# An antibody against the acidic loops of nitrate reductase

A glutamate sits beside a proline in a short loop between two strands of the target, a nitrate reductase from Pseudomonadota. Around it gather the heavy and light variable domains of an antibody Fv.

Target sequence: MLKTTSRNAGKIEAVRQIKDWTRERFGLDDEVPVMVAEVACGLPGCPPIETIVTFWTAPETRHAFKAFKPATDVTVDDLPPSWMKNAIISDRDDLSCC

Starting Fv: VH: EVQLVESGGGLVQPGGSLRLSCSASGFTVNDHNMHWVRQVPGKGLVWISFTGPYGSSTAYADSVRGRFIISRDNAKNTLYLEMNNLRGEDTAVYYCARSGLNGDDWGQGTLVTVSS VL: DIQLTQSPDSLAVSLGERATINCKSSQSVYFDKMGQNMLNWYQQRPGQPPRLLIHWAKRRASGVPDRFSGSGFGTDFTLTITSLQAEDVAIYYCQQRLSTPYTFGQGTKLEIK

Modelled complex:
């Protein structure tokens, strides 16, 4: 029970950090929601946990990127550089893993 | 400084075609949502079309769908509106506009007159 | 399509006084993915292109004086101009940016009394 609580606290902090990095990297207002989720992948050769980050800059403009690691392992260098902001626009289904 | 300059307006007969240009400076057109909006002189604003960054999405008002084509030339940093099968109700000042997180910028407009 | 209805169609206000313009949408323009109401206000002075005043219902655009403010949520929005000045004579439009077609209100003409 205690270890589960500590791991959840670590994940909560990691998620908050990824949101902060994402807002800073892409020039987002502090009020803009950034969604960070871990997704399991069962495919051979894929990492078992991937982190997906999603935000909108307009109702018609959804941005998304993946890091092929758990949220607790994500570093600022895993984020796309600021000039790729529009290259990560996707209406596509993000259900496929790696 | 952000600037948008429309050109290509003029007098055209019904059924004719015209291509409007919107030259942009101070920003990269391909990185932004770009719009065409028109205004019949003395009347209100009517949204016509938009295209998203890198052409990610495109939409048209029903009154122009199938007749107007929005496009961009990234090498020239220019937005276009190809207008085909023009009608009298298409007579208006046409504005291009950029939209984004920090608001909008508008050009000065170009007049299109469709008349026999 | 989302319809926007402004009221009044025109108004006359004395210099230094307060002007209030309303915009009502037929559907909510709130976008939860951004936490904002997708409603803009524009000023169009005679012979000029539109100028953005307010975006996301209440955020002033760069260079817009503090006497302009926006408020509202969902379907009911208000543009307020305090300390009215002569250069505020214009037609004012609201626009929704939630879904295409990105419709405008019919406009409100503001004059000095």
């Amino acid at each position: 029970m205690l270890k589960t609580t500590s791991r959840n606290a670590g994940k909560i902090e990691a998620v908050r950090q990824i949101k902060d990095w994402t807002r800073e990297r892409f020039g987002l207002d502090d009020e803009v929601p950034v969604m960070v989720a871990e997704v399991a992948c069962g495919l051979p050769g894929c990492p078992p946990i991937e982190t997906i980050v999603t935000f909108w800059t307009a109702p018609e403009t959804r941005h998304a990127f993946k890091a092929f690691k758990p949220a607790t392992d994500v570093t600022v260098d895993d984020l796309p550089p600021s000039w790729m902001k529009n290259a990560i626009i996707s209406d596509r289904d993000d259900l496929s893993c790696c | 400084e952000v600037q948008l300059v429309e050109s290509g307006g003029g007098l055209v007969q019904p059924g004719g075609s015209l291509r409007l240009s919107c030259s942009a400076s101070g920003f990269t057109v391909n990185d932004h949502n770009m719009h065409w909006v028109r205004q019949v002189p003395g009347k209100g604003l009517v949204w016509i079309s938009f295209t998203g960054p890198y052409g990610s999405s495109t939409a048209y008002a029903d009154s122009v769908r199938g007749r107007f084509i929005i496009s961009r030339d990234n090498a020239k940093n220019t937005l276009y509106l190809e207008m085909n099968n023009l009608r009298g109700e298409d007579t208006a000042v046409y504005y291009c506009a950029r939209s984004g997180l920090n608001g909008d910028d508008w050009g000065q407009g170009t007049l299109v007159t469709v008349s026999s | 399509d989302i319809q926007l209805t402004q009221s009044p169609d025109s108004l006359a206000v004395s210099l230094g006084e307060r002007a209030t313009i309303n915009c009502k949408s037929s559907q909510s323009v709130y976008f939860d993915k951004m936490g904002q109401n997708m409603l803009n206000w524009y000023q169009q002075r005679p012979g000029q292109p539109p100028r953005l005043l307010i975006h996301w219902a209440k955020r002033r655009a760069s260079g817009v004086p503090d006497r302009f403010s926006g408020s509202g949520f969902g379907t009911d929005f208000t543009l307020t101009i305090t300390s009215l000045q002569a250069e505020d004579v214009a037609i004012y439009y609201c626009q929704q940016r939630l879904s295409t077609p990105y419709t405008f209100g019919q406009g409100t003409k503001l004059e000095i009394k």

Numbering runs sequentially along each chain, with no antibody scheme applied. The glutamate is target Glu60, which lies against heavy Phe50 and hydrogen-bonds to light Tyr102. Light CDR-L1 covers target Trp56 through Pro59, light Arg59 pairs with target Asp29 and Glu31 in an acidic loop, and heavy CDR-H2 rests on a target helix at Asn86.

All structures here are predicted, and every gain or loss in binding is computed from them, not measured. Each step adds mutations to the reference, the best design so far.

## Heavy CDR-H3 and its neighbours

Step 1 combines heavy Asn33Gln, Gly100Leu and Leu101Tyr, for a predicted loss. In CDR-H1, the longer Gln33 hydrogen-bonds to target Glu60, which the asparagine only grazed. In CDR-H3, however, Tyr101 gives up the leucine's packing on target Thr57, and position 100 still has no steady partner. The lost packing may outweigh the new bond, and the starting design remains the reference.

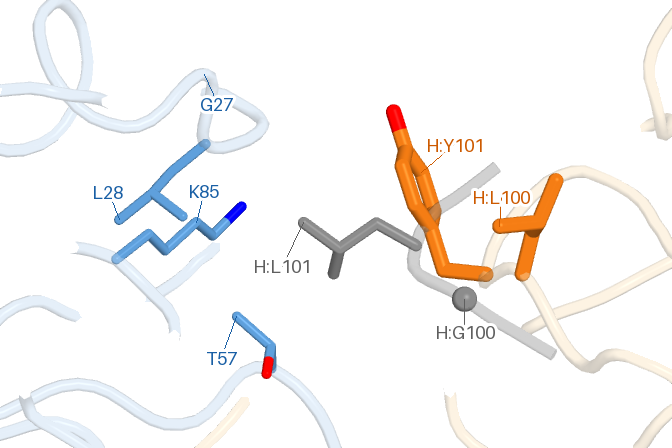
Heavy Leu101Tyr and Gly100Leu, with old side chains in gray, new ones in orange, and target Gly27, Leu28, Thr57 and Lys85 in blue. These views use one predicted model apiece and draw its polar contacts as dashes; only those that persist from model to model count as bonds in the text.

In step 2, heavy Tyr54Trp, Ser57Asn and Leu101Lys leave predicted binding about level. In CDR-H2, Asn57 gains a hydrogen bond to the backbone of target Glu60, while Trp54 loosens the contact with target Asn86. Heavy Lys101 leaves target Thr57 and merely brushes Gly27. These effects may cancel, and nothing is kept.

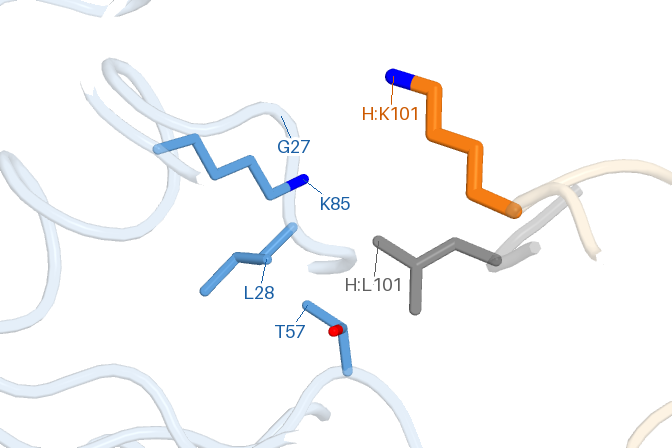
Heavy Leu101Lys with target Gly27, Leu28, Thr57 and Lys85.

Step 3 tries heavy Tyr54Leu and Leu101Tyr with light Arg97Trp, and the prediction is essentially unchanged. Heavy Leu54 maintains the packing on target Asn86. Heavy Tyr101 now lies against target Leu28, Asp29 and Thr57 and bonds to the Asp29 backbone, while light Trp97 turns a glancing contact into packing on target Ala58 and Pro59. But light Arg59 loses its salt bridge to target Glu31, perhaps offsetting the added surface. The reference stands.

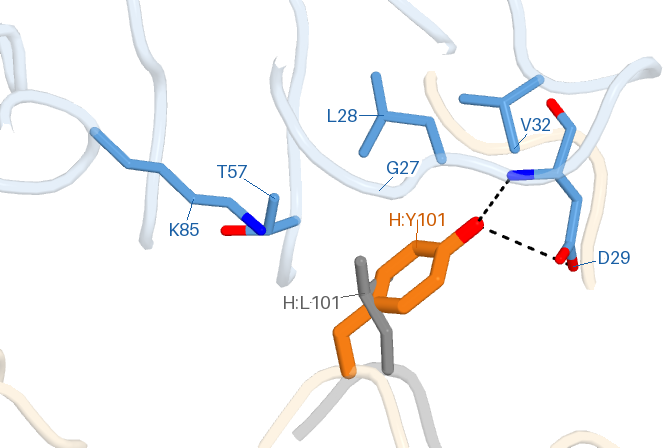
Heavy Leu101Tyr with target Leu28, Asp29, Val32 and Thr57.

## The light chain along the strand and turn

Step 4 brings heavy Tyr54Phe together with light Phe31Pro, Lys33Ser and Tyr102Arg, and the predicted loss is large. The variant cannot be placed reliably, so only the old contacts can guide us. Heavy Tyr54 lay on target Asn86, light Phe31 and Lys33 covered target Trp56, and light Tyr102 bonded to target Glu60. Proline and serine offer an indole much less surface, which may contribute. The set is dropped.

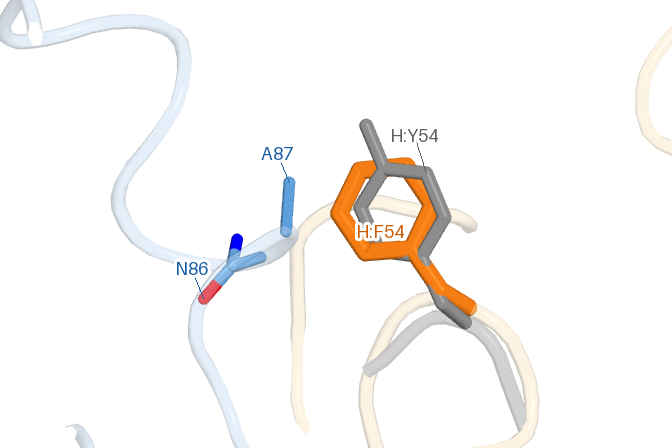
Heavy Tyr54Phe, laid onto the earlier design's pose, with target Asn86 and Ala87.

Light Lys33Ile, Met34Tyr and Tyr102Arg, in step 5, also give a large predicted loss and are discarded. Again there is no trustworthy pose. Flexible light Lys33 and Met34 lay along target Trp56, the methionine extending to Thr57 and Ala58, and stiffer replacements may fit poorly. Light Tyr102Arg is shared with step 4, hinting that a positive charge near target Glu60 is no automatic substitute for the tyrosine.

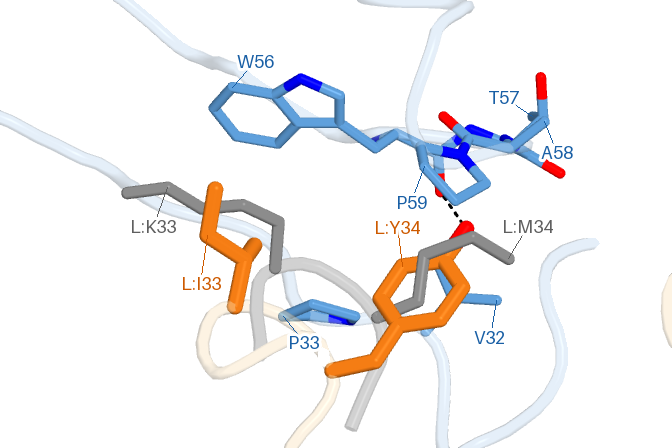
Light Met34Tyr and Lys33Ile with target Val32, Pro33 and Trp56 through Pro59.

## Around the two glutamates

Step 6 joins heavy Gly52Leu, Gly100Leu and Leu101Tyr to light Gln36Lys and yields a predicted gain. Heavy Leu52 packs against target Glu60 where glycine offered nothing, and light Arg97 gains a salt bridge to the same residue. Light Lys36 replaces a neutral hydrogen bond to target Glu31 with packing and a salt bridge. Heavy Tyr101 shifts its position's contact from target Thr57 to Asp29, while heavy Leu100 has no steady contact.

Both CDR-H3 mutations also appeared in step 1, so heavy Leu52 and light Lys36 are plausible contributors, though neither is isolated. All four mutations enter the reference.

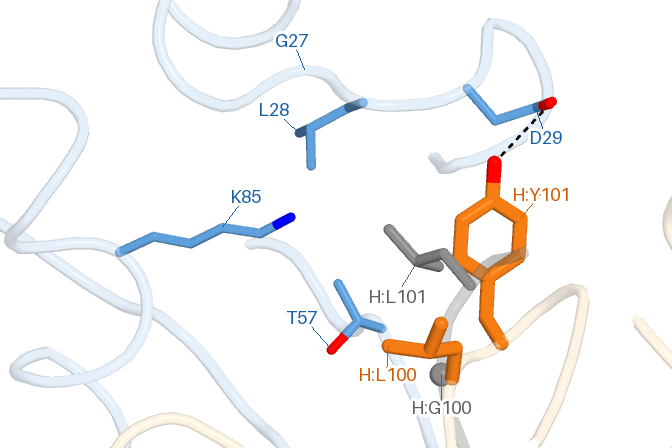
Heavy Leu101Tyr and Gly100Leu with target Gly27, Leu28, Asp29, Thr57 and Lys85.

In step 7, heavy Asn33Phe, Leu52Met and Ser57Arg plus light Tyr102His produce a predicted loss. Heavy Met52 still packs against target Glu60, light His102 still bonds to it, and heavy Arg57 adds a salt bridge to target Asp91. However, heavy Phe33 trades the reference's hydrogen bond with target Thr61 for packing on Glu60, and light Arg97 loses its bridge. A carboxylate probably fares badly when it gains a nonpolar neighbour and loses a countercharge. None of this is retained.

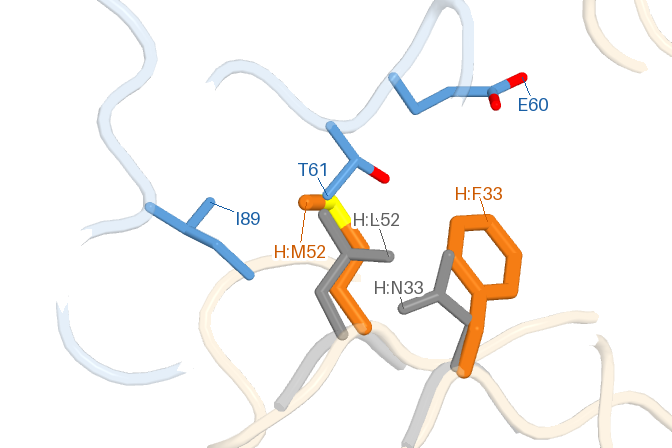
Heavy Leu52Met and Asn33Phe with target Glu60, Thr61 and Ile89.

Step 8 makes heavy Asn33Pro and Leu52Gly with light Met34Ile and Arg97His, at a large predicted loss. No dependable pose emerges. Proline lacks the amide that bonded to target Thr61, glycine removes the packing on target Glu60, and a mostly neutral histidine is unlikely to preserve the arginine's salt bridge. Branched isoleucine may also follow the target strand less well than methionine. The reference is unchanged.

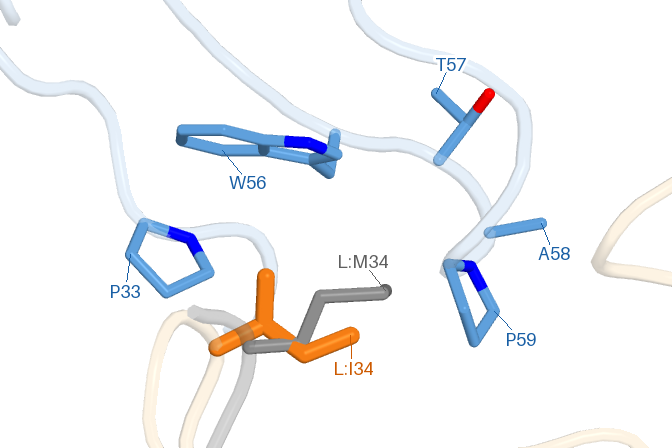
Light Met34Ile with target Pro33 and Trp56 through Pro59.

Light Lys33Tyr, Lys36Phe and Tyr102Ser make up step 9, a predicted loss. Light Tyr33 keeps target Trp56 and adds Met35, but light Phe36 only skims target Glu31 and Pro33, with no charge to sustain the salt bridge. Light Ser102 has a hydroxyl yet seems too short to reach target Glu60. Extra packing apparently fails to repay the lost polar contacts, and the mutations are set aside.

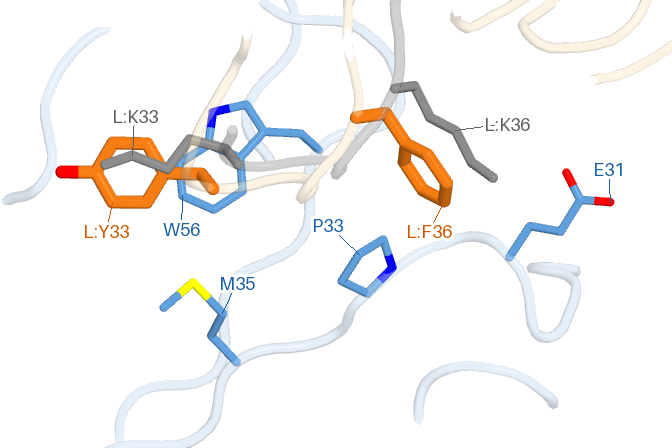
Light Lys33Tyr and Lys36Phe with target Glu31, Pro33, Met35 and Trp56.

## The acidic loop and the CDR3 side chains

Step 10 introduces heavy His32Asn and Gly103Phe with light Arg59Lys, and a predicted gain follows. Neither heavy position holds a steady target contact before or after. In CDR-L2, Lys59 keeps the arginine's bridges to target Asp29 and Glu31. The visible difference is at heavy Tyr101, which adds packing on target Val32 and Thr57. The mutations may settle CDR-H3 indirectly, but their own contacts do not explain the result. This becomes the reference.

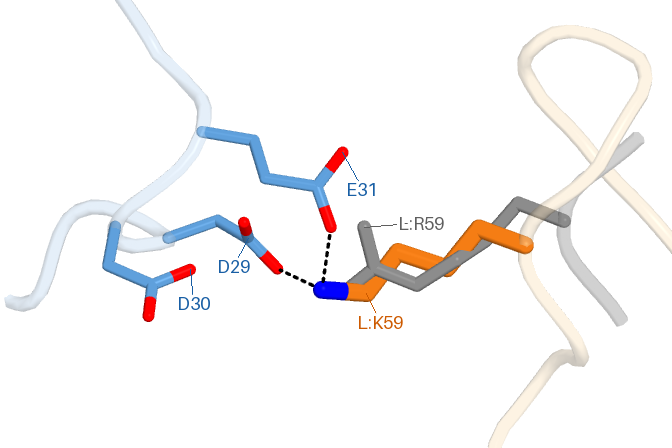
Light Arg59Lys with target Asp29, Asp30 and Glu31.

With heavy Tyr101Phe and light Phe31Leu, Arg97Ser and Tyr102Ile, step 11 shows a large predicted loss and is not kept. Its pose is too uncertain to read. Heavy Phe101 lacks the hydroxyl that presumably bonded to the backbone of target Asp29, and light Leu31 removes a ring from target Trp56 and Pro59. The CDR-L3 mutations take away both a charged partner and a hydrogen-bond donor for target Glu60. Any of these could matter.

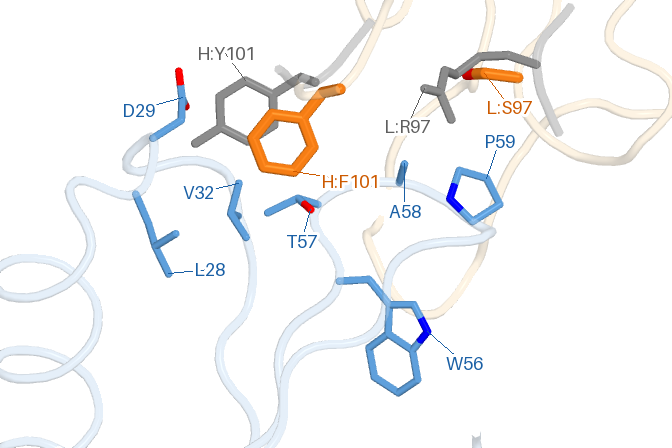
Heavy Tyr101Phe and light Arg97Ser, laid onto the earlier design's pose, with target Leu28, Asp29, Val32 and Trp56 through Pro59.

Step 12 pairs heavy Leu52Val and Tyr101Asp with light Leu98Ile and Tyr102Asn, for another large predicted loss. Heavy Asp101 finds target Lys85 but abandons Asp29, Val32 and Thr57, as one might expect of a carboxylate beside an acidic loop. Heavy Val52 and light Ile98 scarcely reach target Glu60 and Pro59, respectively, and light Asn102 loses the Glu60 bond. Although light Lys36 gains a bridge to target Asp29, light Lys59 loses its bridge to target Glu31 and light Trp56 comes off target Val32. The reference holds.

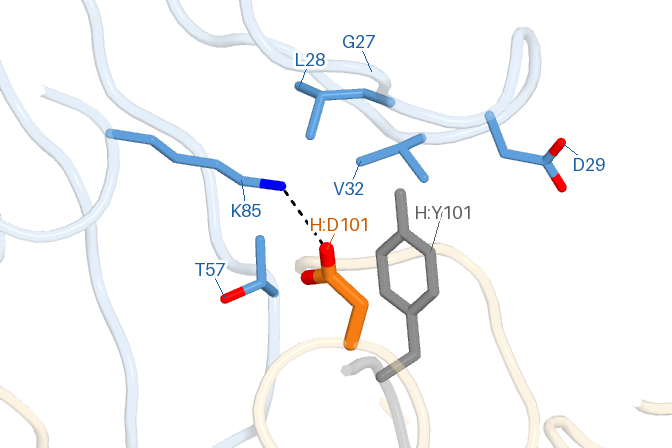
Heavy Tyr101Asp with target Asp29, Val32, Thr57 and Lys85.

## The heavy-chain face, from turn to helix

Step 13 consists of heavy Asn33Gln and Asp104Glu with light Asp32Glu, and gives a predicted gain. Each side chain grows by one methylene. Heavy Gln33 moves its hydrogen bond from target Thr61 to Glu60, while neither acidic position has a steady contact in either form. Elsewhere, light Lys59 adds a bridge to target Asp30, and heavy Leu52 ceases to pack on target Glu60. Better pairing of the target's carboxylates is a reasonable explanation, though no single mutation can take the credit. All three are carried forward.

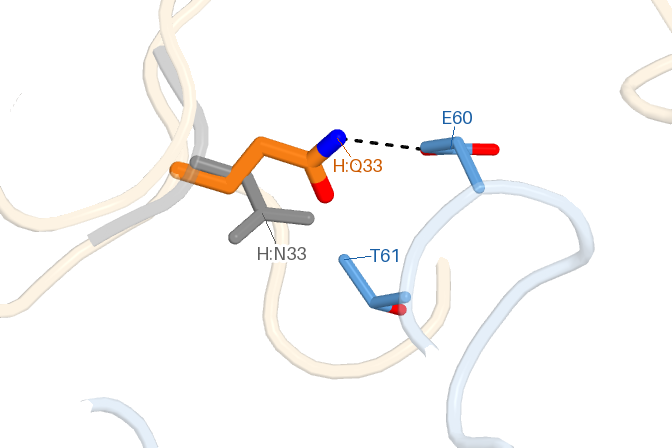
Heavy Asn33Gln with target Glu60 and Thr61.

Heavy Asp31Thr, Phe50Gly and Pro53Gly with light Tyr102Phe lead to a predicted loss in step 14. Heavy Thr31 preserves the bond to target Asn86, which runs through the backbone. The glycines give up the phenylalanine's packing on target Glu60 and the proline's on target Asn86 and Ile89, leaving only a faint touch on Ile89. Light Phe102 cannot hydrogen-bond to target Glu60. Lost surface and the missing hydroxyl probably both count, and the set is rejected.

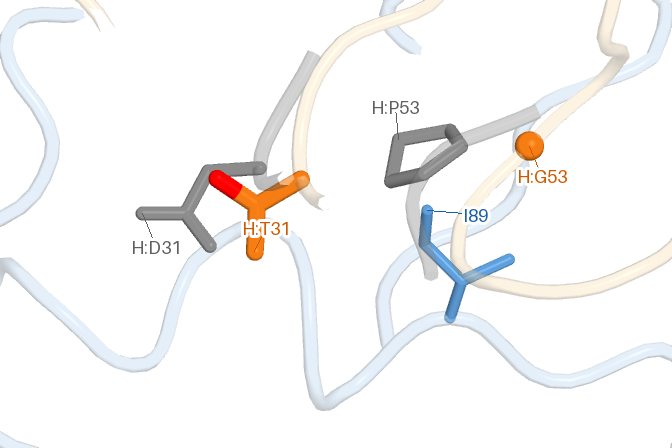
Heavy Pro53Gly and Asp31Thr with target Ile89, the old binder laid onto the new pose.

Step 15 tests heavy Tyr54Phe and Tyr101His with light Phe31Leu, and the result is a large predicted loss. Heavy Phe54 stays on target Asn86 and Ala87. The smaller heavy His101 packs against target Thr57 and bonds to its backbone but releases Asp29 and Val32, while light Leu31 keeps target Pro59 and loses Trp56.

Heavy Gln33 gains a bond to target Thr61, and light Lys33 and Met34 pick up target Pro59. Meanwhile, light Lys59 loses its bridges to target Asp30 and Glu31, and light Trp56 leaves target Val32. A closer hold on the turn seems not to compensate for retreat from the acidic loop, so the reference stays.

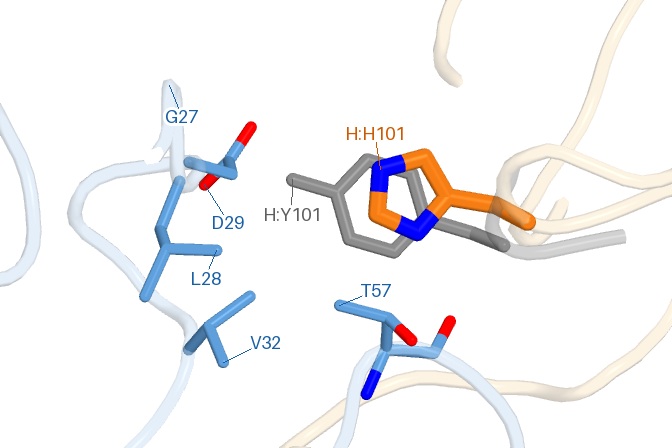
Heavy Tyr101His with target Gly27, Leu28, Asp29, Val32 and Thr57.

## The whole interface

The best design is the reference from step 13, which accumulates the mutations of steps 6, 10 and 13. It shows a large predicted gain over the start, with a confidently modelled interface. It also contains every mutation from step 1, a predicted loss, which shows how much a side chain's value depends on its neighbours.

Final Fv: VH: EVQLVESGGGLVQPGGSLRLSCSASGFTVNDNQMHWVRQVPGKGLVWISFTLPYGSSTAYADSVRGRFIISRDNAKNTLYLEMNNLRGEDTAVYYCARSLYNFEDWGQGTLVTVSS VL: DIQLTQSPDSLAVSLGERATINCKSSQSVYFEKMGKNMLNWYQQRPGQPPRLLIHWAKKRASGVPDRFSGSGFGTDFTLTITSLQAEDVAIYYCQQRLSTPYTFGQGTKLEIK

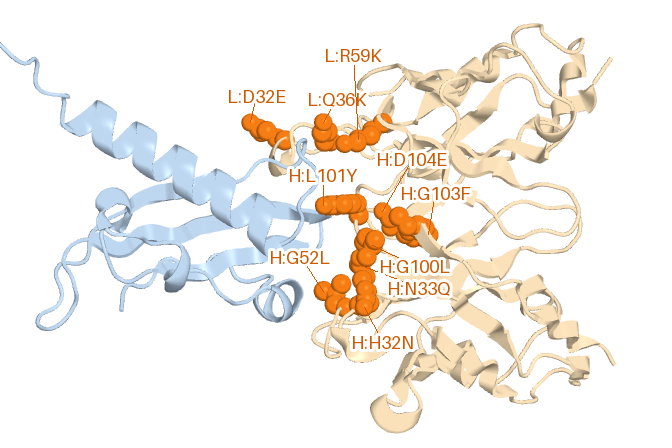
The final complex, with the target in pale blue, the binder in pale orange, and side chains that differ from the start as orange spheres.

The predictions favor surrounding target Glu60 with polar partners: an amide at heavy 33, arginine at light 97 and tyrosine at light 102, with heavy Phe50 packed alongside. Every step that replaces light Tyr102 is a predicted loss, although it is never changed alone.

At target Asp29 to Glu31, they favor lysines at light 36 and 59, with heavy Tyr101 bonding to the loop's backbone and joining light Trp56 against target Val32. Elsewhere they favor side chains with surface to offer: light Phe31, Lys33, Met34 and Met38 over target Trp56 through Pro59, and heavy Pro53 and Tyr54 around target Asn86.

The combinations to avoid, on these predictions, are those that strip polar partners from the target's carboxylates, put a smaller or acidic residue in place of heavy Tyr101, or cut packing side chains down to glycine or serine.